# A helical minibinder against a Tistrella phage family protein

The target was a phage family protein from Tistrella, or possibly one domain of it.

Target sequence: MTSHPDGADQAPRVTAADVDAAIVSEHFFTLGDAVSGAAPDRRVTYPASLDRVTVCVLTLHNGWVVTGKSACVSPALFDSDLGRRLARKAAVDKIWPLLGYELACRQSGGNVAWNS

The site ran along a helical stretch of the target, from L82 and L86 past the charged K89, D93 and K94 to P97, Y101, A104 and S108. The binder, 93 residues long, lay against it mainly through its second helix.

Starting binder sequence: GEVTEEDLREARKILQKLKRELDRMRARYERKREEIRRTSKSKEDYRRRLRDELEPLLFILLEMTEGYSAFSGMFEISVENYKKQKAREARNN

This is the structural model for those sequences.
Amino acid sequence: MTSHPDGADQAPRVTAADVDAAIVSEHFFTLGDAVSGAAPDRRVTYPASLDRVTVCVLTLHNGWVVTGKSACVSPALFDSDLGRRLARKAAVDKIWPLLGYELACRQSGGNVAWNS
Amino acid sequence: GEVTEEDLREARKILQKLKRELDRMRARYERKREEIRRTSKSKEDYRRRLRDELEPLLFILLEMTEGYSAFSGMFEISVENYKKQKAREARNN
């Protein structure tokens, strides 16, 4: 049953479509990539495990950035496709409450504005 | 040692508990957001309450989401590795 008052019943709910629409870019890299990139002109060594930590960076339409990561501690079975999927899922999981907060901030209060 | 079936079973129980705690915090966050929307007396009061009451819950929720996602991801990887290990053992036997 729709027990909400009119207007209040249109209180914001973040949907999967809202999350998908909020993402304007996505990038993937490993922590090994990051360490190497931070020092491009110099040879740098780093523990091999950093190549098995995948980071996903999602940039949202309002300029906010979320990251997610996944780590595979088993070097023999590292799977970059799985790592990317898990890292992205972790980042997306953070988008939901952030979009809810953004939506609340846009509503500004007032009895009538959120009715539309 | 190697990951055992019992290790995975225990990890799954911990994950289930963490998911329930995360869901409870999500619900608390949503309830507070709605409460602020319904009960604020003015535009200034509304914005102040978002900052003072909701933002701290948002921070907590983001931290809990991070922790759950990390553990869930490691669990999924461990399950995949266990399956691959069992498949190899079956072929070699």

All structures and effects on binding described here were computed, not measured. Each variant was compared with the parent sequence, the best design up to that point.

## L50D

L50D was predicted to impair binding severely. In the binder's second helix, L50 had rested against target A104 and C105, and the variant could not be placed reliably. Burying a carboxylate against these nonpolar side chains was probably costly.

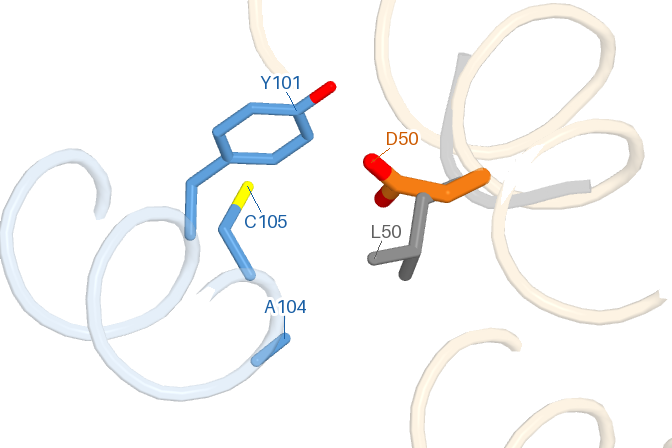
L50D laid onto the parent's pose near target Y101, A104 and C105, with the old side chain gray, the new one orange and target residues blue. Each close-up shows one of several predicted models, with close polar atoms joined by dashes; the text goes by what most predictions agree on, which may be fewer bonds.

## L50F and L62Q

With L50F and L62Q, computed binding fell sharply. The binder lost both the leucine against target A104 and C105 and the one against target K94 and L98, and no dependable pose emerged. Extra bulk at 50 or polarity at 62 could have been responsible.

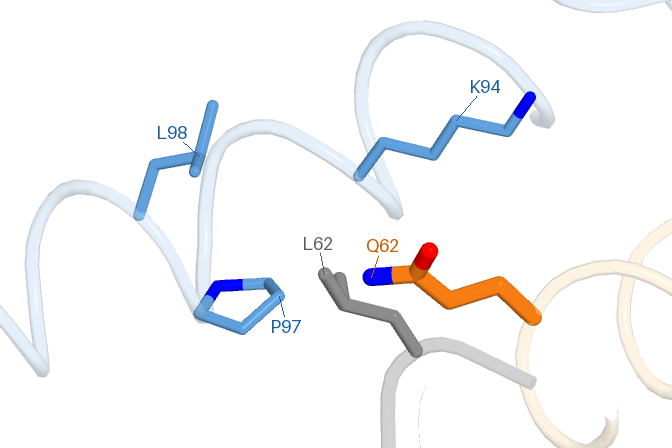
L62Q with target K94, P97 and L98.

## E80M

E80M made a much poorer predicted binder. Late in the second helix, E80 had leaned on target L82. Methionine would seem a reasonable neighbor for leucine, yet the variant's placement was uncertain, a result the contacts did not explain.

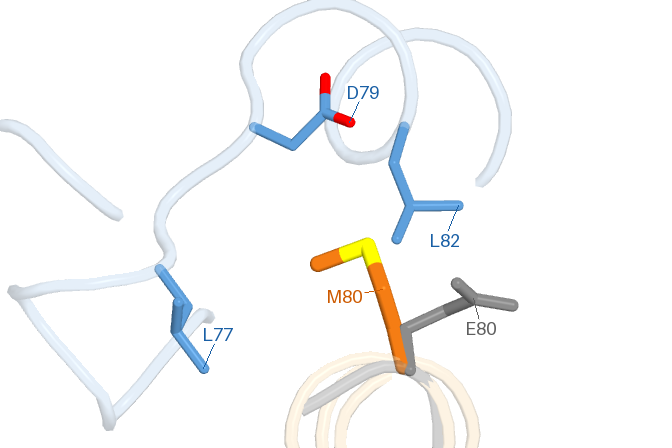
E80M laid onto the parent's pose near target L77, D79 and L82.

## E55L and N81A

Predicted affinity was higher with E55L and N81A, and this variant became the parent sequence. Both binder positions kept their partners, 55 against target Y101 and 81 against target L77, but now offered nonpolar side chains that plausibly suited a ring and a leucine better. Binder L50 also gained packing and a backbone hydrogen bond with target Y101, while binder I77 reached target L77. Neither mutation was tested alone.

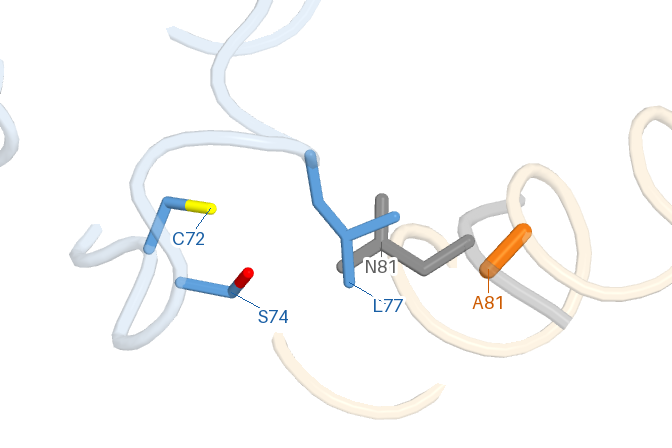
N81A with target C72, S74 and L77.

## E66Q

Computed binding went down with E66Q. Binder E66 had formed salt bridges with target K69 and K94, whereas the neutral amide kept only a hydrogen bond to K94. Packing also shifted: binder M74 met target A71, but binder L50 and A81 lost touch with target Y101 and L77, respectively. The lost charge may therefore have been only part of the cost.

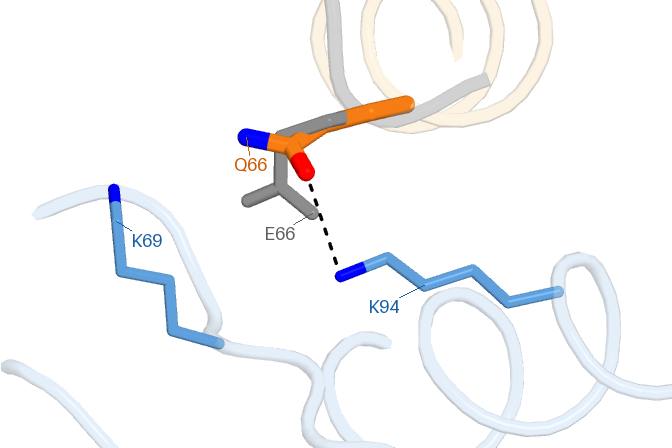
E66Q with target K69 and K94.

## K43D and G73A

K43D with G73A left predicted binding about the same, and neither was kept. At the start of the second helix, position 43 traded packing on target W114 for a hydrogen bond to the backbone of target G109. The new methyl group at binder 73 settled against target L86, while binder E76 lost a salt bridge to target R85. Gains and losses may have canceled.

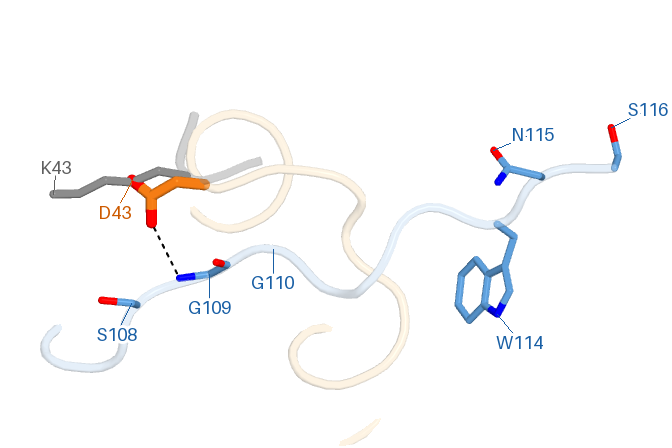
K43D with target S108, G109, G110, W114, N115 and S116.

## Y46R and L50V

The Y46R and L50V variant was a far poorer predicted binder. Binder Y46 had hydrogen-bonded to the backbone of target A104 and packed against Q107, S108 and W114. Arginine moved the bond to Q107 and gave up W114. The shorter V50 still touched target Y101 and A104, but lost C105 and the backbone bond to Y101. Both mutations probably loosened the fit around the end of the target helix.

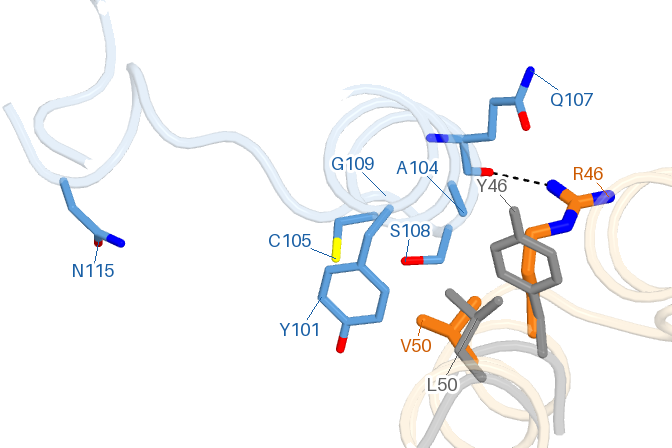
Y46R and L50V with target Y101, A104, C105, Q107, S108, G109 and N115.

## E66T and E80N

Predicted affinity hardly moved with E66T and E80N, so the parent stayed. Binder T66 only grazed target K94, with both salt bridges gone, and binder N80 remained as marginal to target L82 as glutamate had been. An acid was evidently not essential at either position in this combination. The contacts did not reveal why this pair was tolerated when E66Q was not.

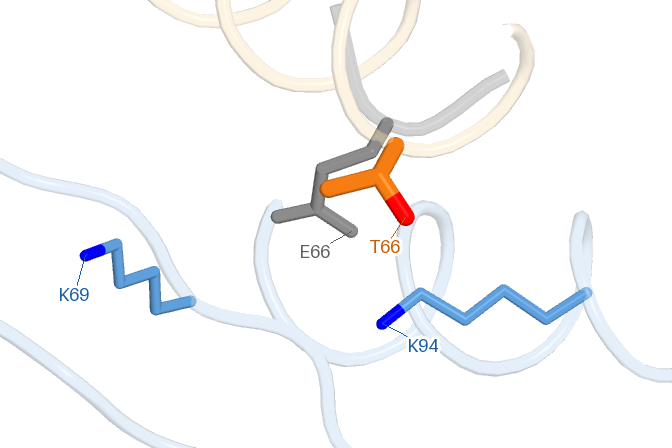
E66T with target K69 and K94.

## R37L and L62N

R37L together with L62N was predicted to impair binding. In the first helix, R37 had only brushed target A11 and Q107, and leucine instead met target G109. At binder 62, the short, polar asparagine barely reached target K94 and L98, where leucine had packed. That lost nonpolar cover was a plausible cause, although binder L50 also parted from target Y101.

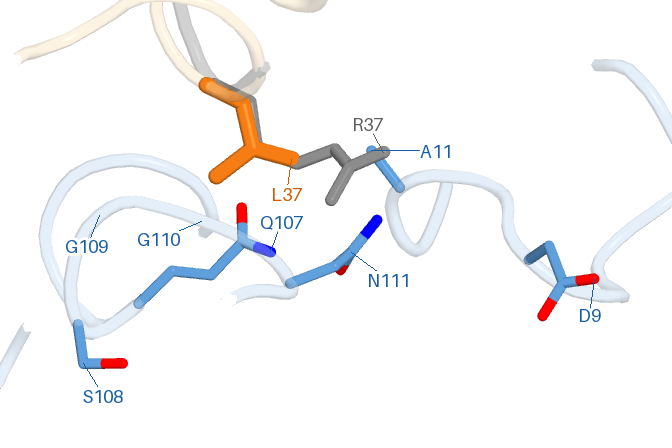
R37L with target D9, A11, Q107, S108, G109, G110 and N111.

## L55F and I77V

Predicted affinity was lower for L55F with I77V. Binder F55 lay against target Y101 as leucine had. Binder I77 had packed against target C72 and L77, whereas valine, one carbon smaller, made only glancing contact with target A71, C72 and L82. The contacts pointed toward the shortened side chain, without excluding a cost from the phenylalanine.

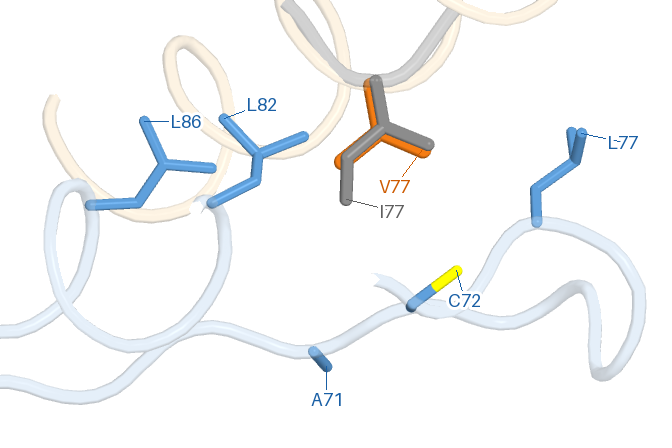
I77V with target A71, C72, L77, L82 and L86.

## L50D and L58I

Computed binding dropped steeply with L50D and L58I. Binder L50 had covered target Y101, A104 and C105, and binder L58 had covered target P97, L98 and Y101. The variant had no trustworthy pose. Since L50D alone had been similarly damaging, this said little about isoleucine at 58.

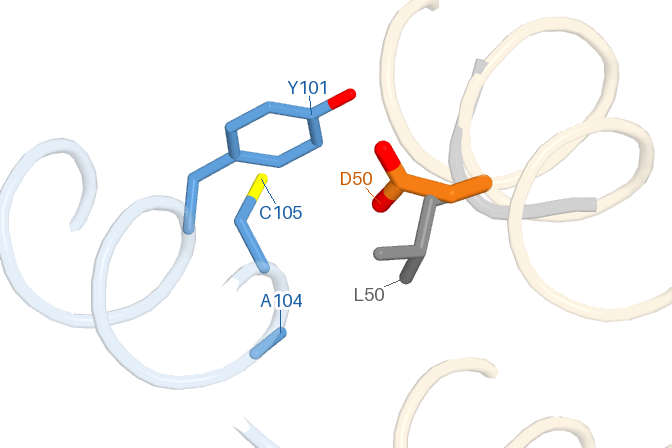
L50D laid onto the parent's pose near target Y101, A104 and C105.

## T65I

T65I was a better predicted binder and became the parent sequence. Midway along the second helix, threonine had touched only target D93, while isoleucine extended to K94 and P97 as well. Replacing a hydroxyl with a larger hydrocarbon group probably let it cover the proline ring and the aliphatic stem of the lysine. The gain came despite the loss of the salt bridge between binder E76 and target R85.

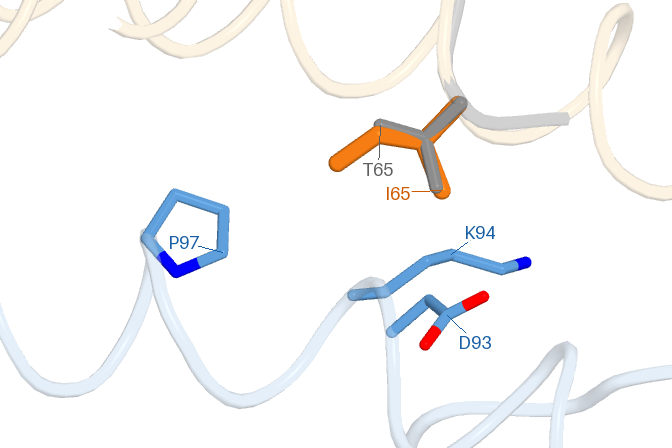
T65I with target D93, K94 and P97.

## L58F and S69K

L58F and S69K together were predicted to impair binding greatly. Binder L58 had fitted against target P97, L98 and Y101, and the small binder S69 against target A90. The variant's position on the target was left unresolved. Either larger side chain might have crowded the interface, and the new lysine might also have been repelled by target K89.

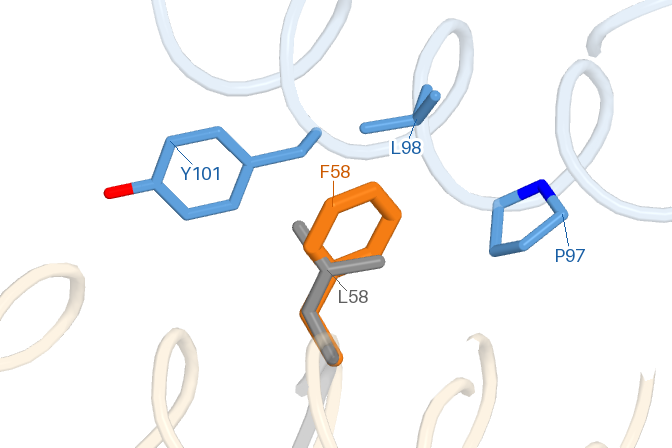
L58F laid onto the parent's pose near target P97, L98 and Y101.

## R33P and S69N

Computed binding went up with R33P and S69N, and both were carried forward. Binder N69 kept the contact with target A90 and added hydrogen bonds to K89 and D93, as suits an amide that can both accept and donate. In the first helix, P33 retained target A104 but lost G100. Proline often distorts a helix, and there were shifts elsewhere: binder R37 reached target V112, while binder L50 and L62 left target Y101 and L98, respectively. The new hydrogen bonds offered the simplest explanation, but their effect was not isolated.

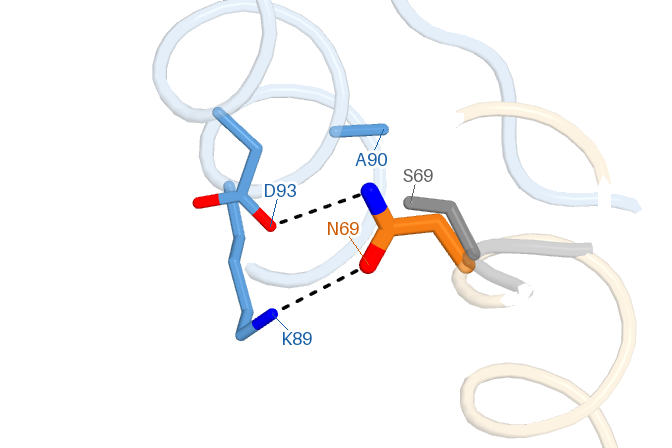
S69N with target K89, A90 and D93.

## R47V and L58F

R47V with L58F gave a poorer predicted binder. Binder R47 had hydrogen-bonded to target S108, which valine's side chain could not do. Binder F58 touched target P97 and L98 but lost the contact with Y101. Either loss could have mattered.

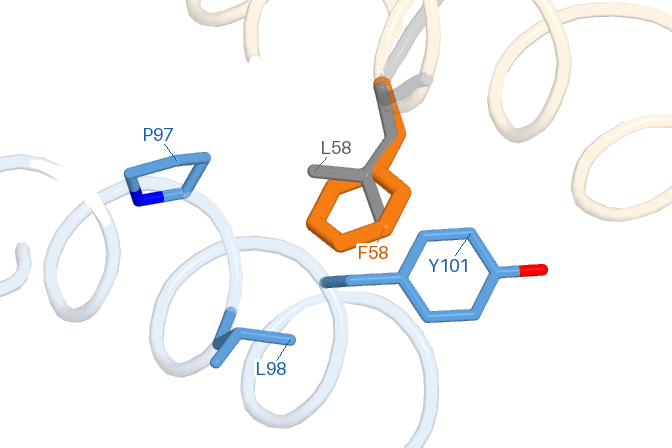
L58F with target P97, L98 and Y101.

## R47E and E66D

R47E and E66D were predicted to improve binding, making this variant the parent sequence. Binder E47 kept the hydrogen bond to target S108 despite the reversed charge, and also packed against it. The shorter binder D66 gave up target K69 but both packed against K94 and formed a salt bridge with it. Binder E76 regained its bridge to target R85. A closer fit at either mutated position may have helped.

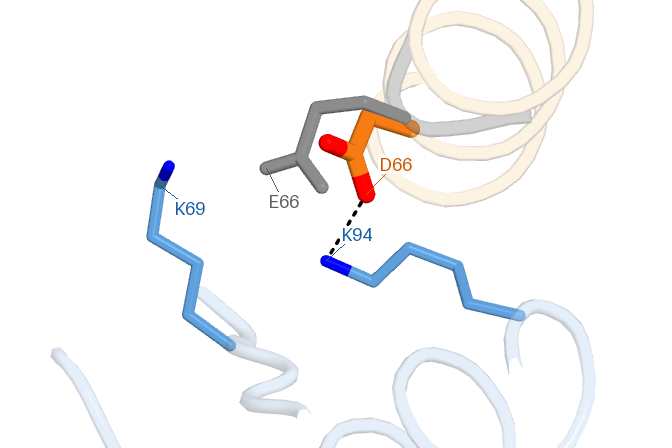
E66D with target K69 and K94.

## S40T

S40T had no appreciable effect on computed binding and was not retained. In the loop between the binder's helices, S40 had packed against target W114 and shared a backbone hydrogen bond with target N115. Threonine touched both only lightly, suggesting that these peripheral contacts contributed little.

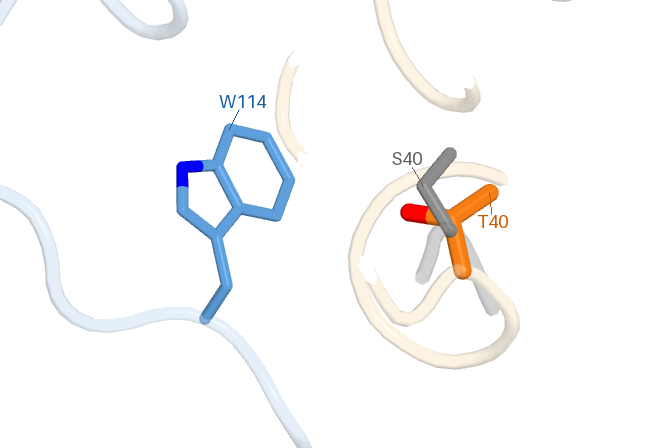
S40T with target W114.

## E47N and L62W

Predicted affinity was essentially unchanged by E47N and L62W, and the parent stood. Binder N47 preserved the hydrogen bond to target S108. Where L62 had touched only target K94, tryptophan also spread over target W64, V66 and L98 and hydrogen-bonded to the K94 backbone. However, binder Y29 lost its bond to target Y101, binder L58 left the same residue, and binder I65 left target P97. The large ring may have gained its contacts at its neighbors' expense.

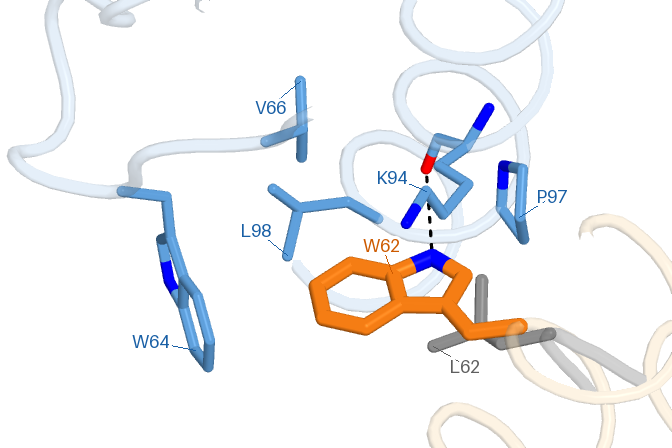
L62W with target W64, V66, K94, P97 and L98.

## L58G and A81R

The L58G and A81R variant was a much poorer predicted binder. Glycine at binder 58 held no stable contact where leucine had covered target P97, L98 and Y101, and binder Y29 lost its bond to the Y101 backbone. Binder R81 still touched target L77. A gap in the central packing, together with glycine's weak helix propensity, was the likelier cause, though the arginine may have contributed.

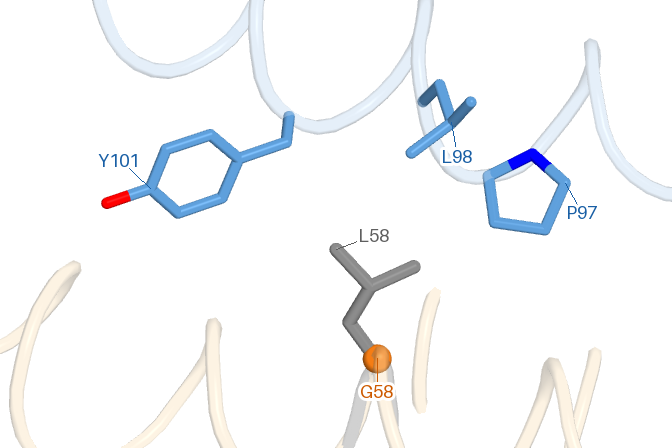
L58G with target P97, L98 and Y101.

## What the target wanted from a binder

The best design was the parent established by R47E and E66D, which also carried R33P, E55L, T65I, S69N and N81A. It was a far better predicted binder than the start, with a confidently modelled interface.

Final binder sequence: GEVTEEDLREARKILQKLKRELDRMRARYERKPEEIRRTSKSKEDYERRLRDELLPLLFILLEMIDGYNAFSGMFEISVEAYKKQKAREARNN

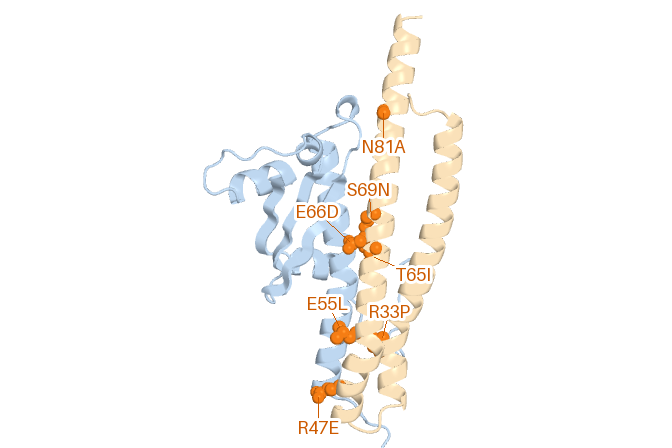
The whole final complex, with the target pale blue, the binder pale orange and side chains that differ from the start as orange spheres.

The predictions favored an aliphatic core along the binder's second helix: L50 against target A104 and C105, L58 against P97, L98 and Y101, and I65 against D93 and P97. Every variant that replaced L50 or L58 had lower predicted affinity, though only L50D was tested alone. The best design supported this core with leucines at 54, 55, 61 and 62, and covered target L77 with binder I77 and A81. Binder Y29 and Y46 anchored to the target backbone.

Around the core, the predictions favored polar partners, inferred mostly from paired mutations: a hydrogen-bonding side chain at binder 47 for target S108, asparagine at binder 69 for target K89 and D93, and aspartate at binder 66 for target K94, although that charge was not indispensable.

They argued against aspartate at binder 50, glutamine at 66 and methionine at 80 and, less directly, against resizing 50 or 58, polar amides at 62, lysine at 69, arginine at 46 and shortening 77. Added contacts did not raise computed binding when established packing was lost with them.